An arginine in one of the target's loops sits at the edge of the binding site, its long side chain and its backbone both within reach of a partner. The rest of the site takes in neighboring loop and strand residues and a helical face with many hydrophobic side chains. The target is a PH domain-containing protein from Phaffomycetaceae, possibly just one domain of it, and the binder is a helical miniprotein of 64 residues.

Target sequence: MSEIPSTTPTPPPATETILDNEFSLYTKTLTFNVIGRYDPKIDRLLYHTSHCQMYKFGETQEWEKIDYSGVLAIYSRKQNEDEVDLDDIYDHGIIILNRTSPENFSVGLLSKNQSKNLGISEVKVEYQSEYIMLKNVEGDIFGFWVHEEKDRESVYSLIKAIVNRD

Starting binder: NSGRSLWELIWEAAQVEDPAERRRRLQEIFREYGLLDLDDPELEAEIIDHLVGYHFPDYEPPPR

Every structure and outcome here is a computer model's prediction, and none comes from an experiment. Each mutant is built from and compared with the reference, the best design so far, which is initially the starting binder.

What happens when W7L and H50V are made together? The binder's Trp7, in helix 1, packs against the target's Val34, Leu97, Asn98 and Asn104, with hydrogen bonds to Asn104 and the Asn98 backbone. Its His50, in helix 3, touches the target's Phe23 and hydrogen-bonds to Thr27. The predicted effect is strongly negative, and the mutant has no reliable placement on the target. Both new side chains are smaller and cannot form hydrogen bonds, so either could be responsible.

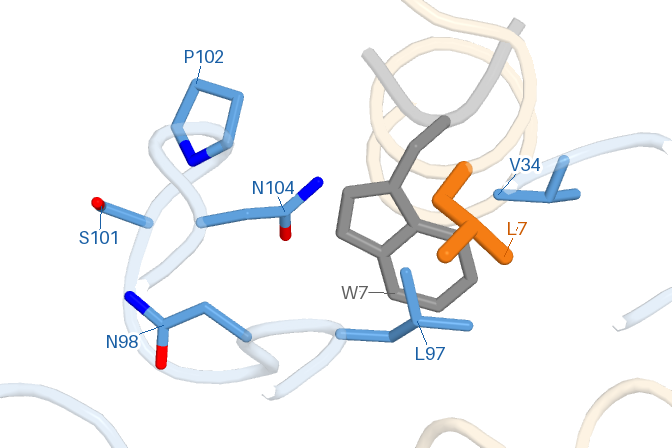
W7L near the target's Val34, Leu97, Asn98 and Asn104, with the mutant laid onto the earlier design's pose, the old side chain gray, the new one orange and target residues blue. Only one of the repeated predictions is pictured each time, with dashes for its possible hydrogen bonds; some don't hold up in repeat predictions, and the text doesn't count them.

How does the pair I47N and Y54Q fare? In the binder's helix 3, Ile47 rests on the target's Phe23 and Tyr26, while Tyr54 lies against the target's Thr27, His48, Ser50 and Val71 and hydrogen-bonds to His48. This mutant scores far below the reference, and its binding mode is uncertain. Replacing a hydrocarbon and an aromatic ring with polar amides probably sacrifices packing, though the two costs cannot be separated.

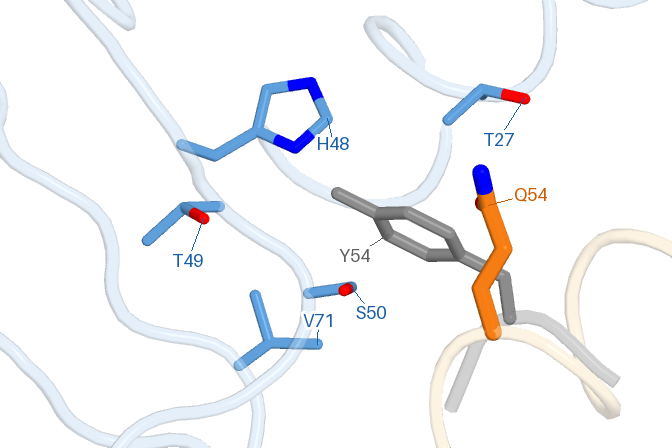
Y54Q beside the target's Thr27, His48, Ser50 and Val71.

What does F56L do? The binder's Phe56, in the loop after helix 3, packs against the target's Arg99, the arginine at the edge of the site. The predicted effect is large and negative, leaving no dependable pose. An aromatic face can stack on arginine's flat, charged group, and leucine, although hydrophobic, may be unable to stand in for it.

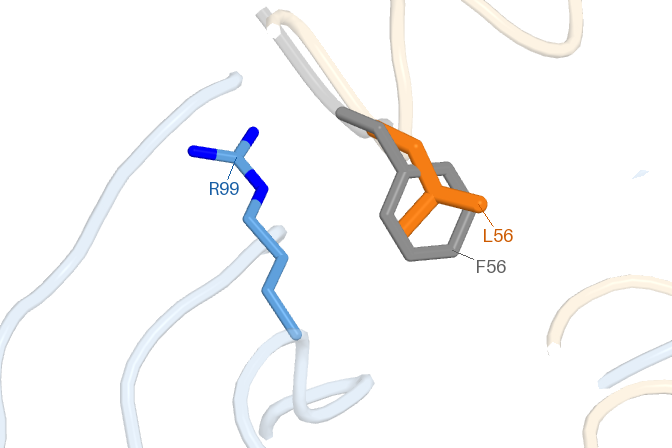
F56L next to the target's Arg99.

Where does H50W with Y54T rank? The binder's His50 and Tyr54 both meet the target's Thr27, and they hydrogen-bond to Thr27 and His48 respectively. The mutant scores far below the reference and cannot be docked with confidence. Tryptophan may be too bulky for the histidine's place, and threonine is probably too short to cover the tyrosine's surface, but neither is tested alone.

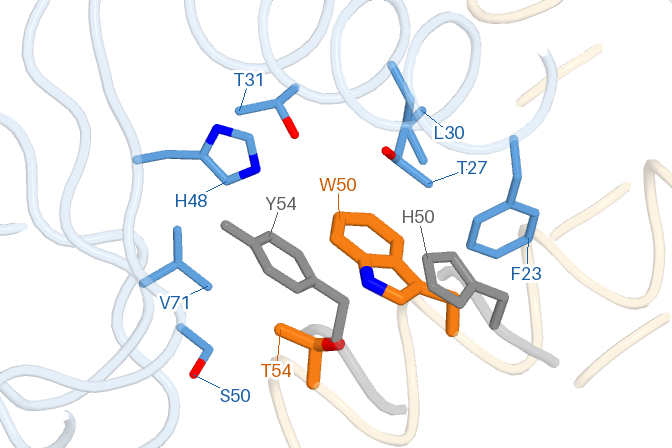
Y54T and H50W with the target's Phe23, Thr27, His48, Ser50 and Val71.

What follows from L35Y? The binder's Leu35 sits in the loop after helix 2 and packs against the target's Asn33. Here the predicted effect is strongly negative, with no trustworthy pose. A larger, more rigid ring might crowd the target helix or disturb the binder's loop, although the leucine's modest contact does little to explain so large a drop.

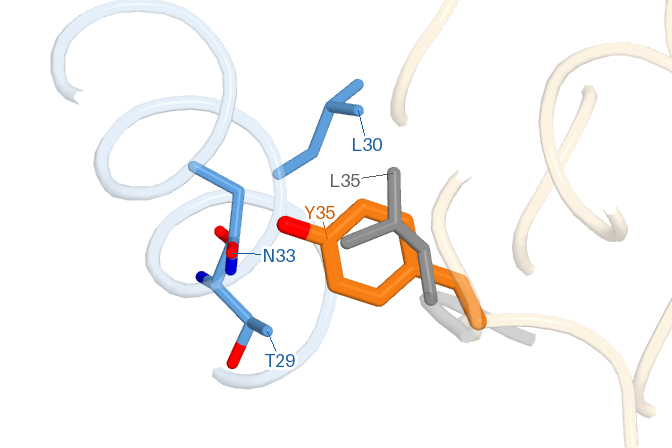
L35Y near the target's Thr29, Leu30 and Asn33, with the mutant laid onto the earlier design's pose.

How do W11Y and P62W perform together? The binder's Trp11, in helix 1, covers the target loop from Arg99 to Pro102 and hydrogen-bonds to the Arg99 backbone. Its Pro62, in the tail, touches the target's Trp145. The mutant scores below the reference. Tyr11 covers the same loop but bonds to the Thr100 backbone instead, and Trp62 settles on another target patch that includes His51, Gln53 and Arg99. The backbone bond to Arg99 from the binder's His55 gives way to one from its Pro57. New contacts evidently need not make a better design, though it is unclear which substitution costs more.

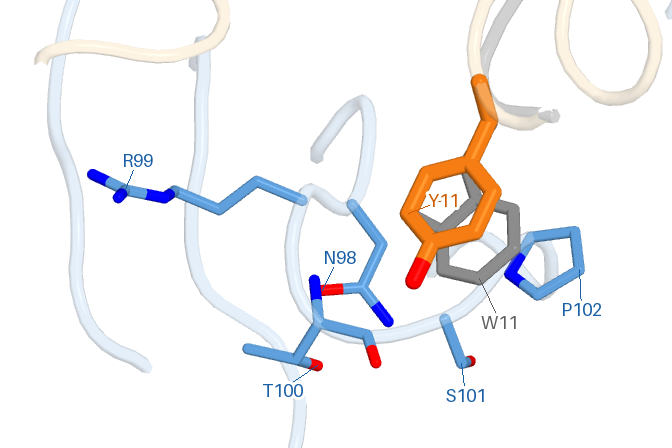
W11Y against the target loop from Asn98 to Pro102.

What is the effect of W7Y alone? The binder's Trp7 lies between the target's Val34 and the region around Asn98 and Asn104, hydrogen-bonding to both asparagines. The predicted effect is negative and large, and the model finds no convincing pose. Tyrosine is aromatic and can donate a hydrogen bond, but its ring is smaller and its donor lies elsewhere. This position probably depends on tryptophan's particular shape, which would also fit the earlier leucine result.

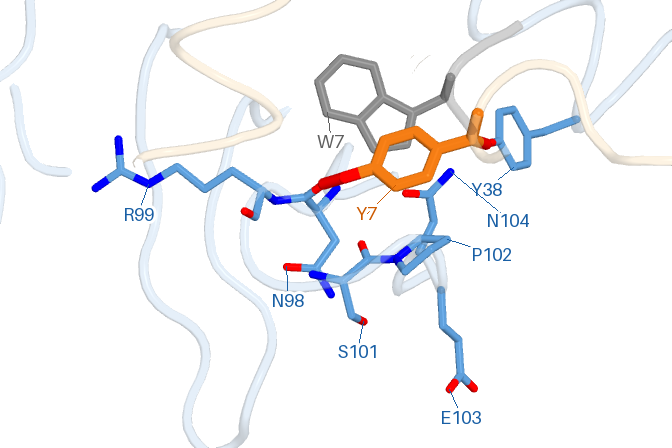
W7Y among the target's Tyr38, Asn98, Pro102 and Asn104.

How does Y33H compare? The binder's Tyr33, in helix 2, packs against the target's Arg37. The mutant scores about level with the reference and is not kept. His33 only grazes the arginine, which suggests that close packing here contributes little.

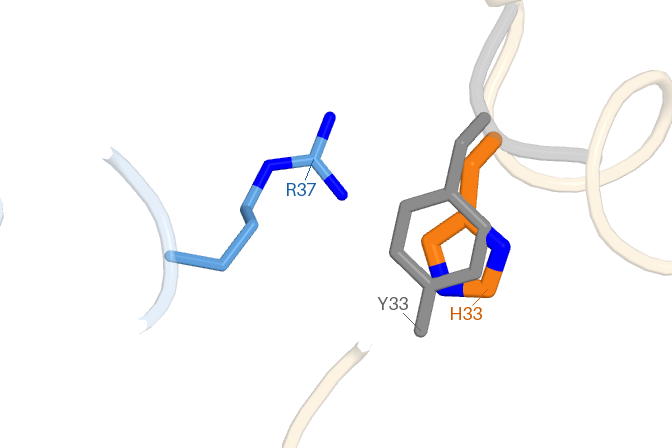
Y33H beside the target's Arg37.

What comes of L6I? The binder's Leu6, in helix 1, packs against the target's Val34 and Arg37. The predicted effect is negative, and the mutant's placement becomes uncertain. Isoleucine has the same size as leucine but branches closer to the backbone, so shape seems to matter here as well as hydrophobicity.

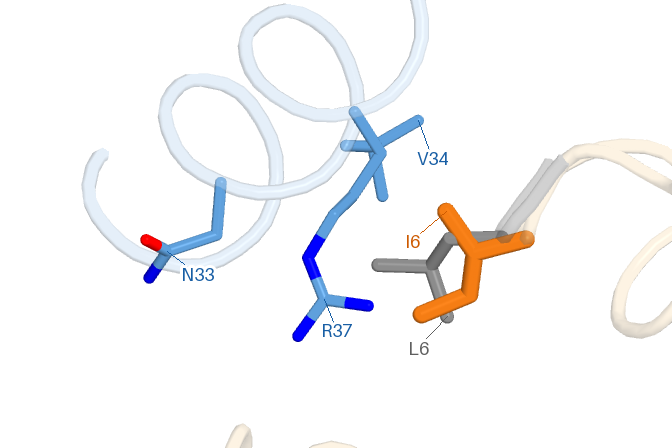
L6I near the target's Asn33, Val34 and Arg37.

What about D37N together with E46R? The binder's Asp37, in the loop after helix 2, has no lasting contact with the target, and its Glu46, in helix 3, just brushes the target's Leu19 and Phe23. This mutant scores above the reference and replaces it, so both substitutions carry forward. The new residues touch the target no more than the old ones, and the binder's Tyr59 loses its contact with the target's His147. Contacts do not explain the gain. Making an acidic stretch of the binder less negative may help, but neither substitution can be credited alone.

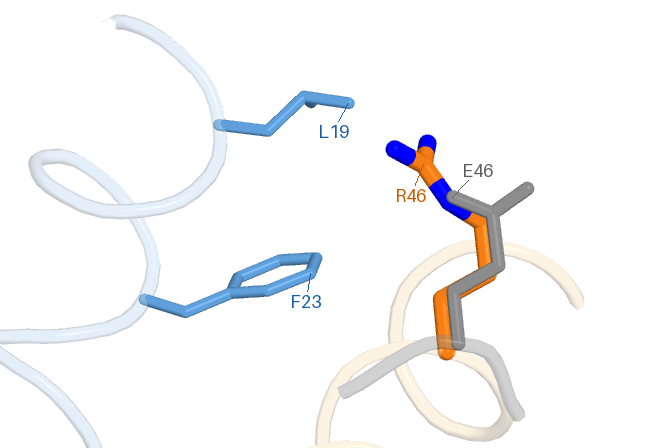
E46R near the target's Leu19 and Phe23.

How does the design respond to L6N? The binder's Leu6 still lies against the target's Val34 and Arg37. The mutant scores far below the reference. Asn6 keeps those neighbors and adds a hydrogen bond to the target's Asn33, yet a polar amide is probably a poor partner for valine and the hydrocarbon stem of arginine. Together with the isoleucine result, this points to a need for both leucine's shape and its nonpolar surface.

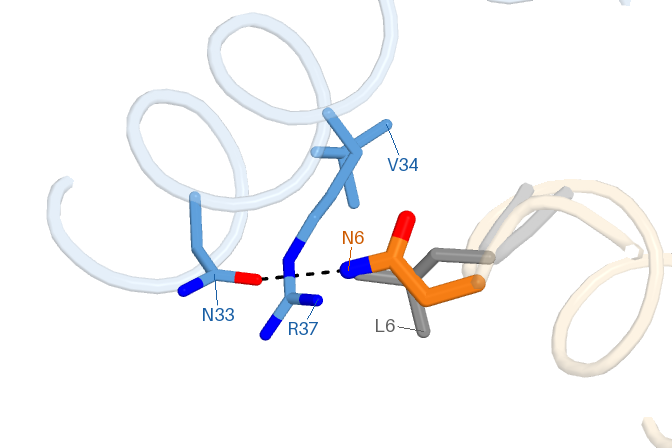
L6N with the target's Asn33, Val34 and Arg37.

What does H50I do by itself? The binder's His50 packs on the target's Phe23 and hydrogen-bonds to Thr27. The predicted effect is strongly negative. Ile50 still touches Phe23 but loses the bond, and the binder's Tyr54 takes up contact with Phe23 as its Ile47 loses it. A compact ring able to bond to Thr27 seems to be favored, consistent with the earlier mutants carrying valine or tryptophan here.

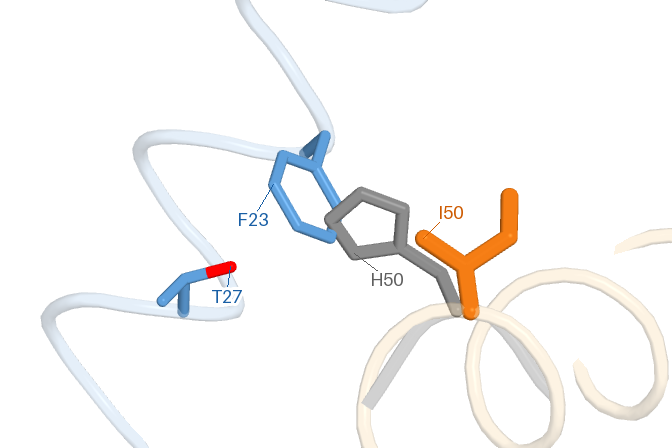
H50I beside the target's Phe23 and Thr27.

Where do L6Q and W11I leave the design? Both lie in the binder's helix 1, with Leu6 on the target's Val34 and Arg37 and Trp11 along the target's Arg99 loop. The mutant scores below the reference. Gln6 makes only glancing contact, while Ile11 neither bonds to the Arg99 backbone nor reaches Pro102. The binder's Trp7 also loses its bond to the target's Asn104, and its Tyr33 leaves the target's Arg37. The helix appears to sit less snugly, through either substitution or both.

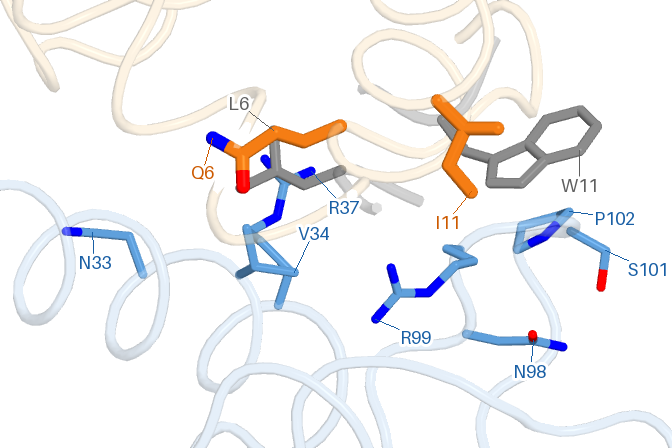
W11I and L6Q with the target's Val34, Arg37, Arg99 and Pro102.

What is the outcome of I47V? The binder's Ile47 rests on the rings of the target's Phe23 and Tyr26. The predicted effect is positive, and this mutant becomes the reference. Val47 keeps both contacts, and the binder's Leu38 now reaches the target's Tyr26 too. Trimming one carbon may let the surfaces settle closer while preserving the nonpolar character that the earlier asparagine lacked.

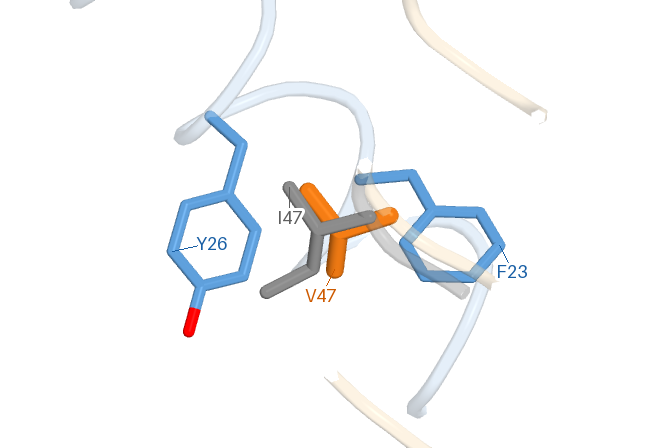
I47V against the target's Phe23 and Tyr26.

How does H55F fare? The binder's His55, at the end of helix 3, touches the target's Val71 and in the starting design makes a backbone hydrogen bond to Arg99. The mutant scores above the reference, and the substitution is kept. Phe55 packs against the target's Leu30, Thr31, Val71 and Leu97, while the binder's Leu35 loses a contact with that Leu30. These largely hydrophobic surroundings probably suit a nonpolar ring better than histidine's polar one.

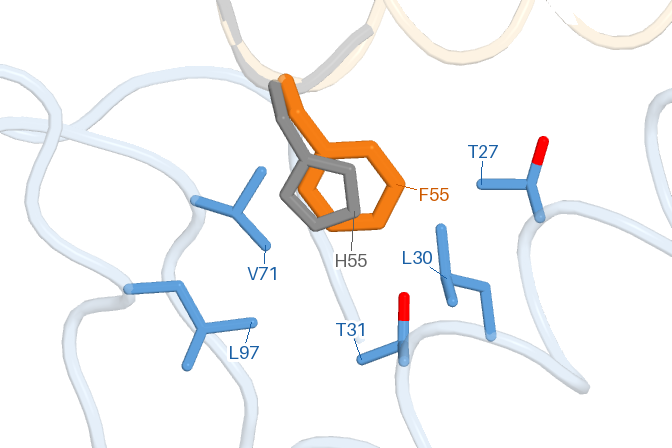
H55F among the target's Leu30, Thr31, Val71 and Leu97.

What happens with Y54E alone? The binder's Tyr54 spans the target's Thr27, His48, Ser50 and Val71, hydrogen-bonding to His48. A large negative effect is predicted. Glu54 touches Thr27 and bonds to Ser50 but gives up His48 and Val71. Like glutamine and threonine before it, glutamate lacks the broad ring that this spot appears to need, and partly burying its charge may add to the cost.

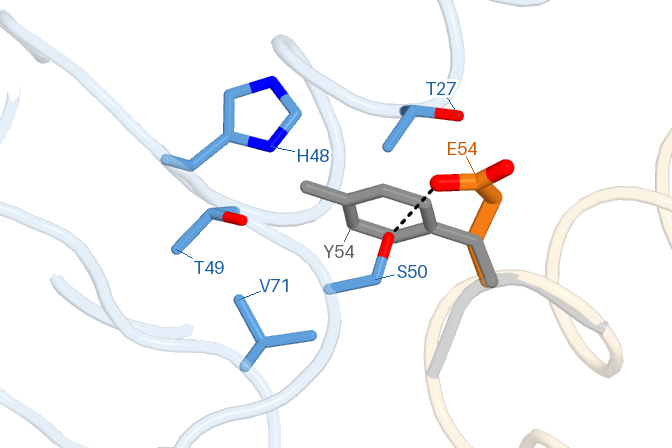
Y54E with the target's Thr27, His48, Ser50 and Val71.

What does A20E bring? The binder's Ala20, in helix 2, makes no steady contact with the target. The predicted effect is essentially neutral, and the reference stays. Glu20 is also clear of the interface, which probably explains the tolerance. A backbone hydrogen bond appears between the binder's Pro57 and the target's Arg99, without evident benefit.

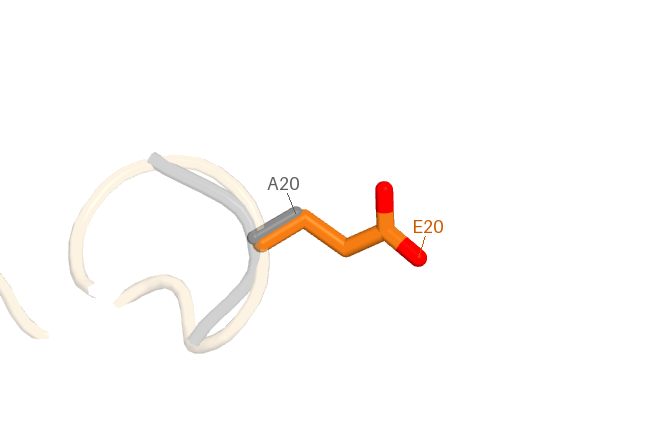
A20E, with no target residue close enough to be drawn.

How do L26F and L51V do as a pair? The binder's Leu26, in helix 2, has no steady target contact, while its Leu51, in helix 3, packs against the target's Thr27 and Leu30. The mutant scores above the reference and takes its place with both substitutions. Phe26 stays off the target, and Val51 adds the target's Tyr26 to its neighbors. The binder's Tyr33 and Tyr54 gain backbone hydrogen bonds to the target's Arg37 and Arg99 respectively, and its Phe55 trades the target's Leu30 and Val71 for Val34. Repacking within the binder may reseat it on the target, but the share of each substitution is unknown.

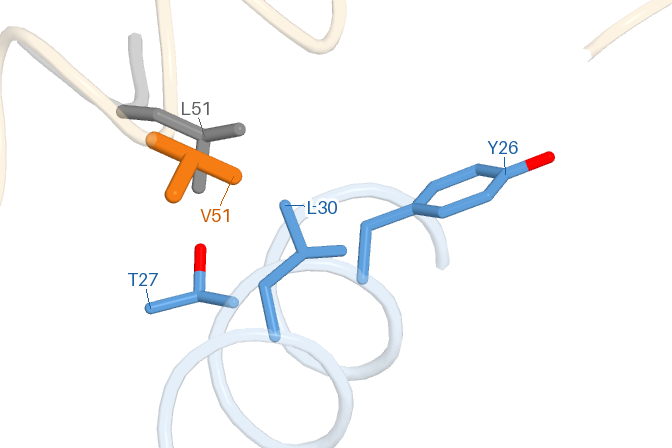
L51V against the target's Tyr26, Thr27 and Leu30.

What is the result of F30W? The binder's Phe30, in helix 2, packs against the target's Leu30. The predicted effect is negative, so the reference stands. Trp30 keeps that contact, but the binder's Tyr54 loses a hydrogen bond to the backbone of the target's Thr49. The larger ring may nudge helix 3 out of position.

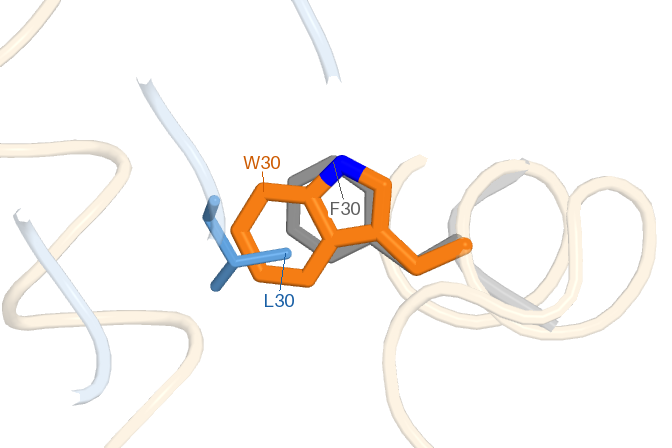
F30W beside the target's Leu30.

The best design overall carries L26F, D37N, E46R, I47V, L51V and H55F. It scores far above the starting binder, and its interface is predicted with confidence.

Final binder: NSGRSLWELIWEAAQVEDPAERRRRFQEIFREYGLLNLDDPELEARVIDHVVGYFFPDYEPPPR

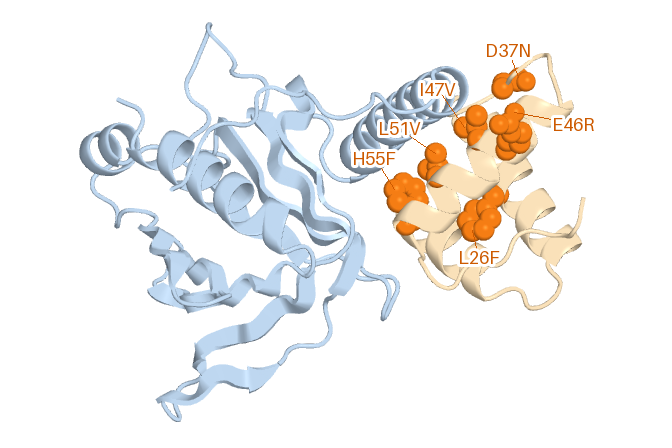
The whole final complex, with the target pale blue, the binder pale orange and side chains that differ from the start shown as orange spheres.

For this target, the predictions favor aromatic side chains around its Arg99 loop. The binder's Trp7 fits between the target's Val34 and Asn98 and supplies hydrogen bonds, and its Phe56 lies against Arg99. Its Trp11 covers the loop, though it is only ever replaced alongside another substitution. Along the target's helical face, the predictions favor binder Leu6 against Val34 and Arg37, Leu35 against Asn33 and Phe30 against Leu30.

In the binder's helix 3, the favored pattern is a small hydrophobic side chain at 47, histidine at 50 to bond with the target's Thr27, tyrosine at 54 to reach the target's His48, and a nonpolar ring at 55. Valine at 51 is supported only together with Phe26, and the less acidic Asn37 and Arg46 only as a pair. Binder positions 20 and 33 tolerate the substitutions tried.

The predictions argue against extra bulk at binder positions 30 and 35, against replacing the rings at 7, 50, 54 and 56, and against trading nonpolar packing for a new hydrogen bond, as at 6 and 54.